Antibody Fv variants against a Rap1a immunity protein domain

The starting design is an antibody Fv that lies across a largely helical face of a Rap1a immunity protein domain-containing protein from Hyphomicrobiales, reaching the neighboring loops as well. All complexes described here are computer models, and the binding outcomes are predictions drawn from them, with nothing measured.

Target sequence, possibly one domain of the protein: MYEIRRISIAAILLAAGLSQPAFSQANVMGVGNLTCKQLIDMGDNEFRTASIISWVGGFASALNMVSMSSGRPVRDLAGIEPEFITKPIVAYCTKYPEKAVFPAIEAFIVRLPEKEFKLPMKP

Starting design: VH: EVKLEESGAELVRPGASVTLSCAASGYTFTSSYIHWVKQPPVGGLEWIGTLNPGTGSTAYNQNFKGRATLTADKSSSTAYMELRSLTSEDSAVYYCTREGYDSSTDGSVYYIDYWGQGTSVTVSS VL: DIQMTQSPSSLSASLGGKVTITCQSSQDIIGFIGWYQHKPGKGPRLLIHYTDDLAPDIPSRFSGSGSGRDYSFSISNLEPEDTATYYCLQLLTPPRTFGAGTKLELK

Predicted structure:
């Protein structure tokens, strides 16, 4: 059963024709698709702050949901203060307005420690 | 005053294990990540791994995965690193460090701000 | 893994002078670099983060610059207390990697 599901996931990726150009054309919406100038131009206010937190938190949570479905470790999102997410991204974007926002979001994600997630056993 | 007090020097034989400790004070122990860093006699510093003392979650440098184990005791505000299967290449000074994510800093949450004094480990045959 | 090539490995300089230390990363680190001072018997001390931002309580005679793969760190108006080993650290992706260090001695 697990082997069949793993094969299906791999077949979907191969069937999508994922070549180097296809991987370079990431389809991203919202804050993760902005340039740093666009993010900074939103202004230093609660709307920009909430937009960053919501997008990054949703993205991190979605990655964890995929990891849980595969029985892989999840990234530790516990106790993260909003400024832990927003301040580094804003600082990066202030220095490099011509660059994309997404690399700073990736930097936040990849630095988080992992914790093991054990799939529930059937009762 | 933030303080990270590390355990004393260790002299161990090849193949043995060692457990180093890092007692934290002056801040809320569970609110910051702890890192461990190796300083060999020559060459640069090497990151070993990260621990969230609040959750027990970890991240390891692949060079140490399987040999290093990071843990914490919340009741004593003490972080630990066990390093196993020691060789002469493991002779080094080992630091524990704190990563700040204090909201009072000016957007600088991803930096290591406090370091212990270091623990010397000597592996000799 | 991102390699950090730091140079020079050692420097001698005069009081009141200026020194510059460089780090080159093996790939673009988009400014995620920190600089540390390390004195014997003590833990390292953060001086600069995010390329050119001074850490709290660090005097402005310490400075940083760079972009892409090429980063520099400078100390002006050198003082006797600046005798130390200095390291760069990339903060973009794990594993976090340091430069090999630069020993600075004042004459």
């Amino acid at each position: 059963m697990y082997e069949i599901r793993r094969i299906s996931i791999a077949a979907i990726l191969l069937a999508a024709g994922l070549s180097q150009p296809a991987f370079s054309q990431a389809n991203v919406m919202g804050v993760g698709n902005l340039t740093c100038k666009q993010l900074i131009d939103m202004g230093d206010n609660e709307f920009r702050t909430a937009s960053i937190i919501s997008w990054v938190g949703g993205f991190a949570s979605a990655l964890n949901m995929v990891s849980m479905s595969s029985g892989r470790p999840v990234r530790d999102l516990a106790g993260i203060e909003p400024e832990f997410i927003t301040k580094p991204i804003v600082a990066y974007c202030t220095k490099y307005p011509e660059k994309a926002v997404f690399p700073a979001i990736e930097a936040f994600i990849v630095r988080l420690p992992e914790k093991e997630f054990k799939l529930p056993m059937k009762p | 005053e933030v303080k990270l007090e590390e355990s004393g020097a260790e002299l161990v034989r090849p193949g043995a294990s060692v457990t180093l400790s890092c007692a934290a004070s002056g801040y809320t122990f569970t609110s910051s990540y702890i890192h461990w860093v190796k300083q060999p006699p020559v060459g640069g510093l090497e990151w070993i791994g990260t621990l969230n003392p609040g959750t027990g979650s970890t991240a390891y440098n692949q060079n140490f995965k399987g040999r290093a184990t990071l843990t914490a005791d919340k009741s004593s505000s003490t972080a630990y690193m066990e390093l196993r299967s020691l060789t002469s290449e493991d002779s080094a000074v080992y630091y524990c460090t704190r990563e700040g994510y204090d909201s009072s800093t000016d957007g600088s949450v991803y930096y290591i701000d406090y370091w212990g004094q270091g623990t010397s480990v000597t592996v000799s045959s | 893994d991102i390699q950090m090539t730091q140079s020079p490995s050692s420097l001698s300089a005069s009081l009141g002078g200026k020194v510059t230390i460089t780090c080159q990363s093996s790939q673009d680190i988009i400014g995620f670099i920190g600089w540390y001072q390390h004195k014997p018997g003590k833990g390292p001390r953060l001086l600069i983060h995010y390329t050119d931002d001074l850490a709290p309580d660090i005097p402005s005679r310490f400075s940083g610059s760079g972009s892409g793969r090429d980063y520099s760190f400078s100390i002006s108006n050198l003082e006797p207390e600046d005798t130390a080993t200095y390291y760069c650290l990339q903060l973009l992706t794990p594993p976090r990697t340091f430069g090999a260090g630069t020993k600075l001695e004042l004459k």

Binder residues are marked HC (heavy chain) or LC (light chain), and unmarked residues belong to the target. Numbering runs sequentially along each chain, with no antibody scheme applied.

In CDR-H2, HC Asn52, HC Thr55 and HC Ser57 hydrogen-bond to target loop residue Asp76. CDR-H3 rests on helical residues Phe84, Pro88, Phe108 and Arg111, with HC Glu99 forming a salt bridge to Arg111. The light chain covers Tyr92, Pro103, Ala107 and Val110, while LC Asp52 and LC Asp53 pair with Lys95.

The first variant is HC p.Ser57Asp, in CDR-H2. The serine hydrogen-bonds to Asp76 and lies against both that residue and Lys115. The predicted effect is strongly negative. The variant has no reliable modeled placement, but a likely explanation is that it trades a hydrogen-bond donor for a carboxylate that repels Asp76.

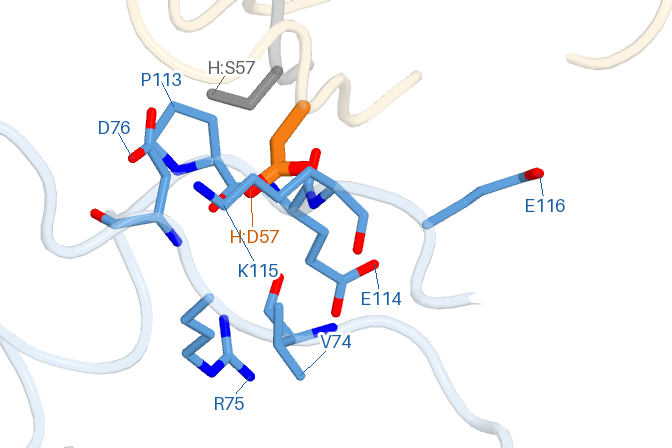
HC p.Ser57Asp is overlaid on the earlier pose near Asp76 and Lys115, with the old side chain in gray, the new one in orange and target residues in blue. Each close-up shows one of several predicted models, with close polar atoms joined by dashes; the text counts only contacts that most of the models share.

HC p.Gly107Ser changes a CDR-H3 glycine that only grazes Lys87 and Ala91. Its predicted effect is large and negative, and the complex cannot be modeled with confidence. Such faint contacts do not explain the result, though the loop may need a backbone shape that glycine adopts more easily than serine.

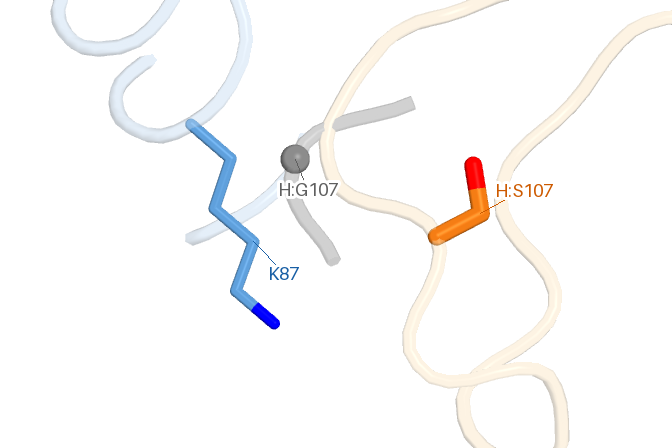
HC p.Gly107Ser is overlaid on the earlier pose beside Lys87.

HC p.Tyr110Phe removes the hydroxyl from a CDR-H3 tyrosine that hydrogen-bonds to the Phe84 backbone and nestles among Phe84, Pro88, Phe108 and Arg111. The predicted effect is sharply negative. Phenylalanine still meets Pro88, Phe108 and Arg111 and makes a backbone hydrogen bond with Arg111, but it loses both the bond and the packing with Phe84. The hydroxyl probably helps seat the ring.

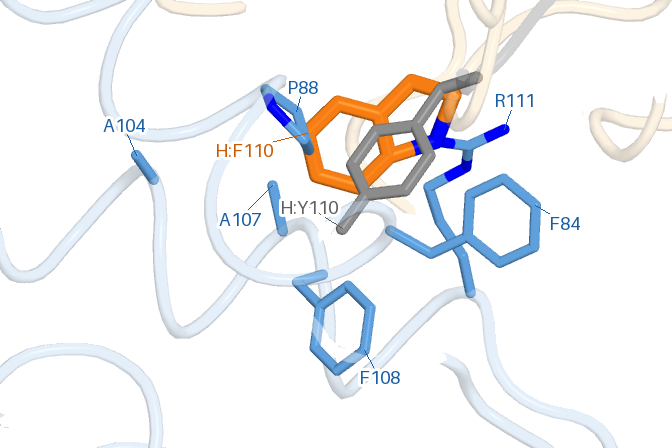
HC p.Tyr110Phe is shown among Phe84, Pro88, Phe108 and Arg111.

In CDR-L2, LC p.Thr51Lys replaces a threonine that just brushes target Tyr96. The predicted effect is negative by a wide margin. No dependable pose emerges, so the cause is uncertain. A long, positive side chain may be poorly tolerated near target Lys95.

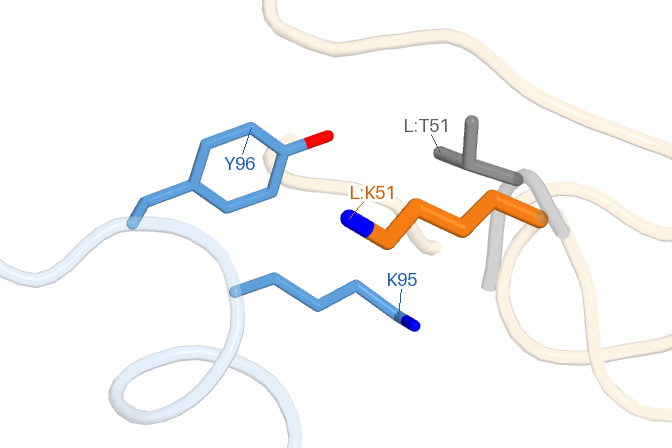
LC p.Thr51Lys is overlaid on the earlier pose near target Lys95 and Tyr96.

The next variant combines HC p.Tyr110Ser, LC p.Asp28Trp, LC p.Phe32Tyr and LC p.Tyr50Trp. HC Tyr110 holds the site around Phe84. In CDR-L1, LC Asp28 forms a salt bridge with Lys99 and LC Phe32 rests on Ala107, while LC Tyr50 in CDR-L2 lightly touches Pro88 and Lys95. Together the edits have a strongly negative predicted effect, and the binder's position becomes uncertain. Losing a well-packed ring and a salt bridge while adding bulky tryptophans could all contribute, and no edit can be singled out.

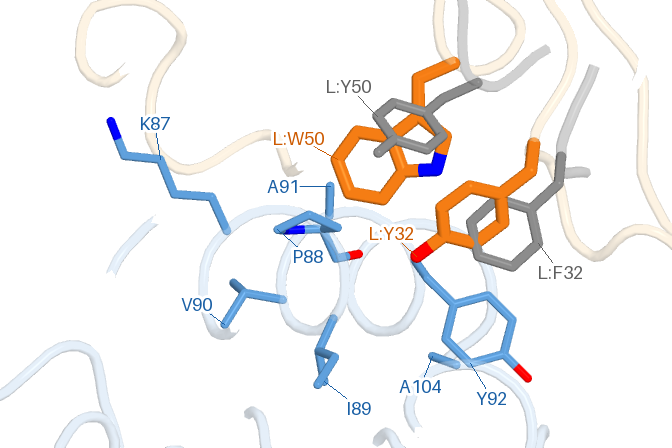
LC p.Tyr50Trp and LC p.Phe32Tyr are overlaid on the earlier pose near Pro88, Ala91, Tyr92 and Ala104.

HC p.Tyr101Phe takes the hydroxyl off a CDR-H3 tyrosine that leans on Phe84. The predicted effect is positive, and the edit is carried forward in the best design so far. The phenylalanine packs more widely, against Glu83, Phe84, Lys87 and Pro88. Unlike HC Tyr110, this tyrosine has no hydrogen bond with the target to lose, and the plain ring may settle more easily against the nonpolar parts of the helix.

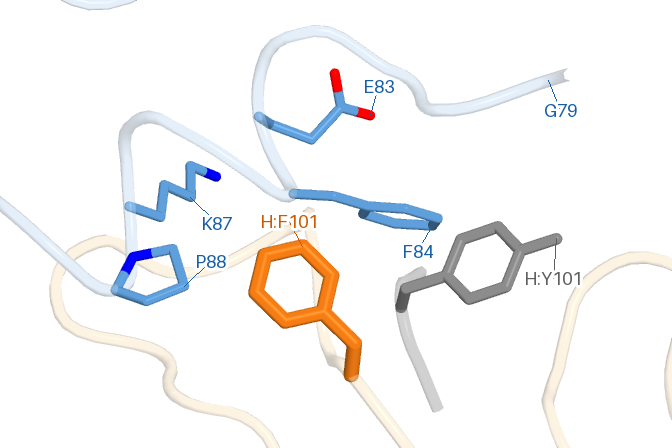
HC p.Tyr101Phe is shown with Glu83, Phe84, Lys87 and Pro88.

On that background, HC p.Ser57Met, HC p.Ser108Leu, HC p.Tyr110Leu and LC p.Gly31Leu are made together. HC Ser57 bonds to Asp76 and touches Pro113, and HC Tyr110 retains its bond to the Phe84 backbone. HC Ser108 skims Lys87, Pro88 and Ala91, and LC Gly31 in CDR-L1 skims target Tyr96. A large negative effect is predicted, with no trustworthy pose. The set removes hydrogen-bonding groups and puts bulk at small positions, and either could be responsible.

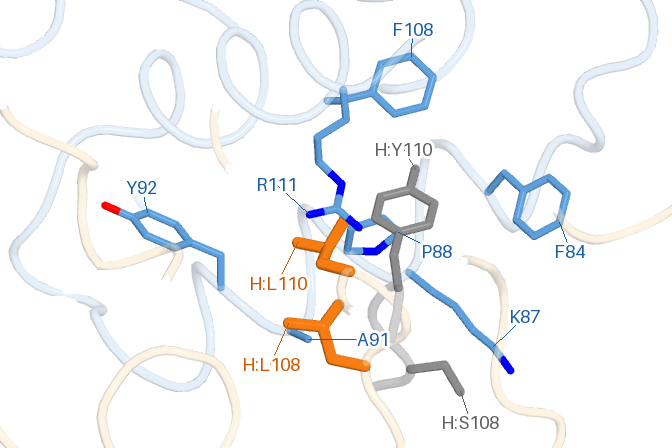
HC p.Tyr110Leu and HC p.Ser108Leu are shown near Phe84, Lys87, Pro88, Ala91 and Arg111.

HC p.Thr55Lys alters a CDR-H2 threonine that sits against Asp76 and hydrogen-bonds to it. The predicted effect is heavily negative, and the model does not settle on a convincing complex. Although lysine complements the charge of Asp76, it is probably too long to reproduce the close bond of a short hydroxyl side chain.

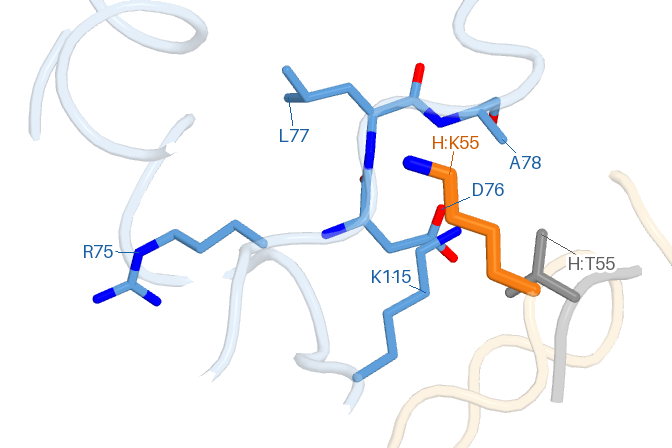
HC p.Thr55Lys is overlaid on the earlier pose near Arg75, Asp76 and Ala78.

HC p.Ser103Thr adds a methyl group to a CDR-H3 serine that contacts Glu83 and has a backbone hydrogen bond with Lys87. This gives a large negative predicted effect. The threonine makes only faint contact with either residue, and LC Pro94 loses its packing on Arg111. Branching next to the backbone may push the loop off the helix.

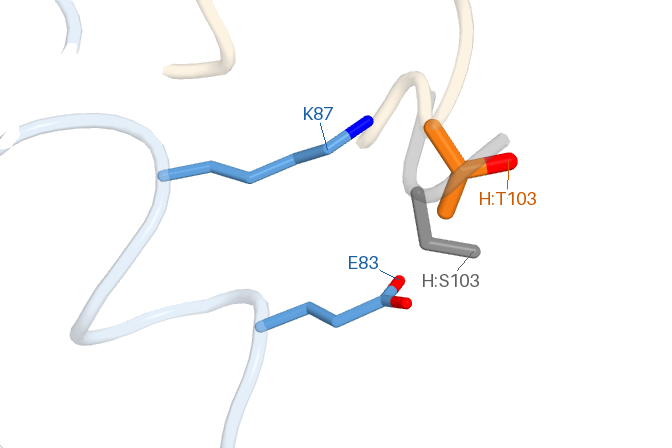
HC p.Ser103Thr is shown beside Glu83 and Lys87.

HC p.Tyr110Phe is then tried with HC Phe101 in place, the tyrosine still bonding to the Phe84 backbone and packing as it did at the start. The predicted effect is again strongly negative. The new ring touches Phe84, Pro88 and Arg111, but the hydrogen bond and the Phe108 contact are gone and the binder shifts. HC Phe101 leaves Glu83 and Lys87, and HC Ser103 loses its bond with Lys87. This supports the idea that the hydroxyl helps position the whole loop.

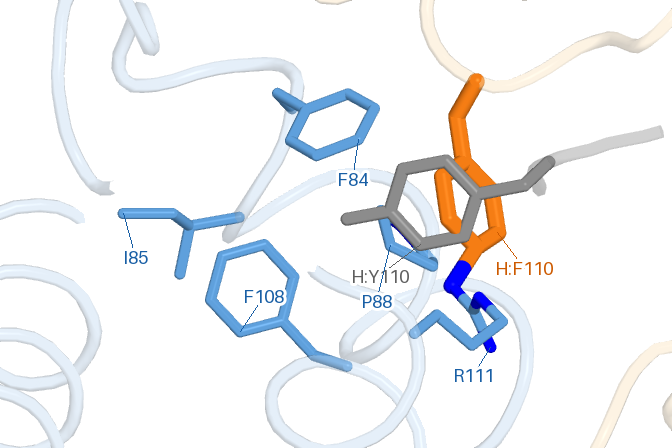
HC p.Tyr110Phe is shown with Phe84, Pro88, Phe108 and Arg111.

LC p.Arg96Tyr replaces a CDR-L3 arginine that lies close to target Arg111. Here the predicted effect is positive, so the edit joins HC Phe101 in the best design so far. The tyrosine only brushes Arg111, and LC Thr93 loses its packing on Val110. With so little new contact, the benefit probably comes from relieving repulsion between positive charges.

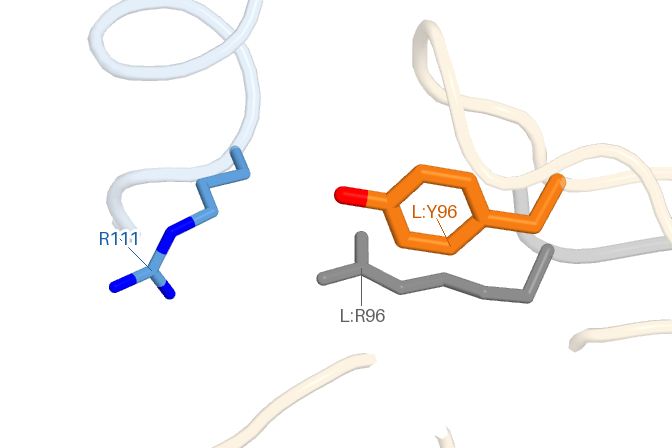
LC p.Arg96Tyr is shown beside target Arg111.

Another variant brings together HC p.Gly54Arg, LC p.Phe32Tyr, LC p.Tyr50Phe and LC p.Thr93Glu. HC Gly54 in CDR-H2 has no steady target contact, and LC Phe32 rests on Ala107. LC Tyr50 by now packs against Ala91, Tyr92 and Lys95, while LC Thr93 in CDR-L3 grazes Val110. The combined predicted effect is positive, and all four edits are kept.

HC Arg54 reaches the target loop, hydrogen-bonding to the Ala78 backbone and lying against Gly79. LC Phe50 keeps the tyrosine's packing, extends it to target Tyr96 and adds a backbone hydrogen bond with Lys95. LC Tyr32 and LC Glu93 touch what their predecessors did. Elsewhere, HC Tyr33 gains contact with Phe84, LC Leu91 makes a backbone hydrogen bond with Arg111, and the LC Asp53 salt bridge to Lys95 returns. In exchange, HC Phe101 leaves Pro88, LC Pro94 eases off Val110, and LC Asp28 loses its bridge to Lys99. The added contacts plausibly outweigh these losses, but the credit belongs to the set.

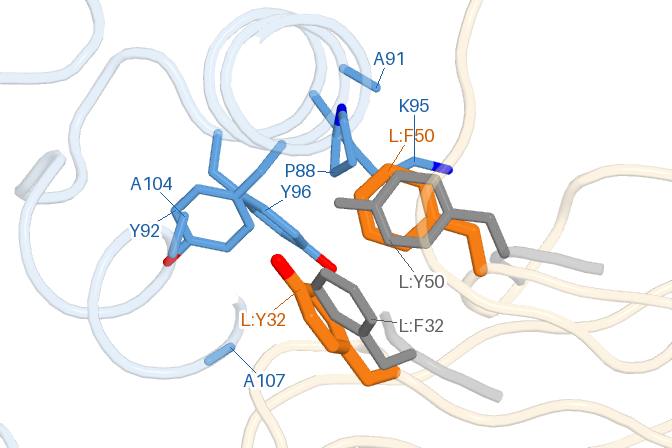
LC p.Tyr50Phe and LC p.Phe32Tyr are shown with target Ala91, Tyr92, Lys95, Tyr96 and Ala107.

HC p.Ser104Asp changes a CDR-H3 serine in glancing contact with Lys87. The predicted effect is about neutral, and the edit is not kept. The aspartate stays just as peripheral and forms no salt bridge, which suggests that an opposite charge adds little unless it is placed to pair.

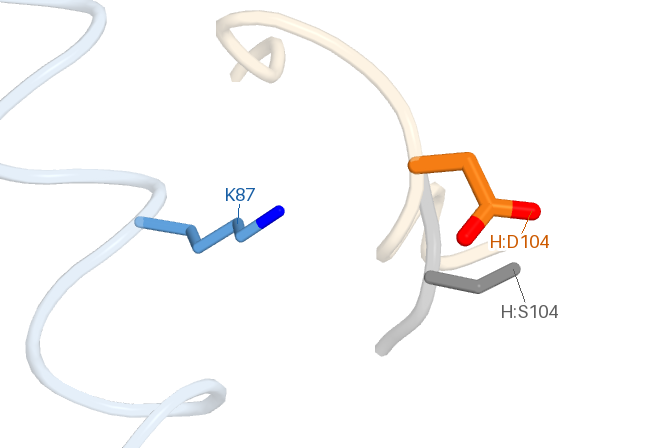
HC p.Ser104Asp is shown beside Lys87.

HC p.Ser57Tyr, LC p.Phe50Val, LC p.Pro94Trp and LC p.Tyr96Asp make up a further variant. HC Ser57 bonds to Asp76 and touches Pro113 and Lys115, and LC Phe50 covers target Ala91, Tyr92, Lys95 and Tyr96. LC Pro94 lightly contacts Val110 and Arg111, while LC Tyr96 now packs against Arg111 and hydrogen-bonds to it. The predicted effect is strongly negative, and no secure placement is found. Crowding by the new rings and the loss of existing aromatic contacts are both plausible causes that this variant cannot separate.

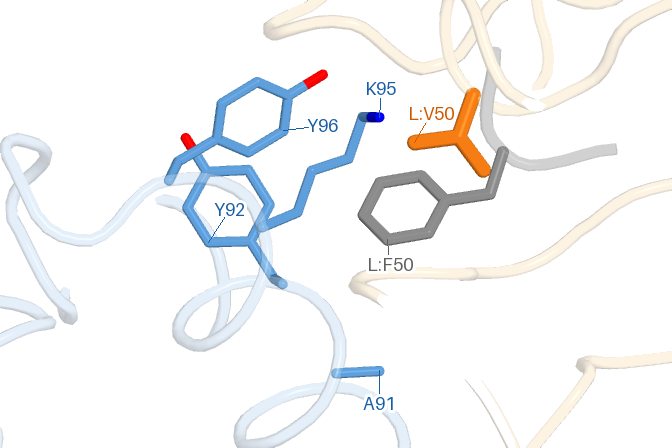
LC p.Phe50Val is shown with target Ala91, Tyr92, Lys95 and Tyr96.

The best design overall carries HC p.Gly54Arg, HC p.Tyr101Phe, LC p.Phe32Tyr, LC p.Tyr50Phe, LC p.Thr93Glu and LC p.Arg96Tyr. Its predicted binding is far better than that of the start, and its interface is modeled with confidence.

Final design: VH: EVKLEESGAELVRPGASVTLSCAASGYTFTSSYIHWVKQPPVGGLEWIGTLNPRTGSTAYNQNFKGRATLTADKSSSTAYMELRSLTSEDSAVYYCTREGFDSSTDGSVYYIDYWGQGTSVTVSS VL: DIQMTQSPSSLSASLGGKVTITCQSSQDIIGYIGWYQHKPGKGPRLLIHFTDDLAPDIPSRFSGSGSGRDYSFSISNLEPEDTATYYCLQLLEPPYTFGAGTKLELK

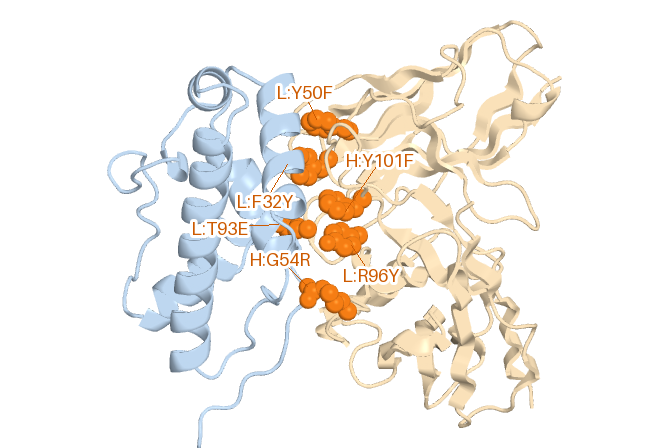
The final complex is shown with the target in pale blue, the binder in pale orange and the side chains that differ from the start as orange spheres.

Around target Asp76, the predictions favor short hydrogen-bond donors at HC Asn52, HC Thr55 and HC Ser57, with HC Thr58 pairing backbone to backbone with Glu114. On the helix carrying Phe84 and Pro88, they favor phenylalanine at HC 101 and tyrosine at HC 110, although the tyrosine's bond to Phe84 is not evident in the final model. Target Arg111 is best met by acidic HC Glu99 and an uncharged tyrosine at LC 96. The best design also offers Lys95 the acidic LC Asp52 and LC Asp53, packs LC Phe50 and LC Ile30 against Tyr92, and reaches the Ala78 backbone with HC Arg54, though none of these is tested alone.

The predictions argue against a positive charge facing Arg111, aspartate at HC 57, lysine at HC 55 or LC 51, and loss of the HC Tyr110 hydroxyl. They also favor leaving HC Ser103 and HC Gly107 small, since even a modest enlargement at either position carries a large predicted cost.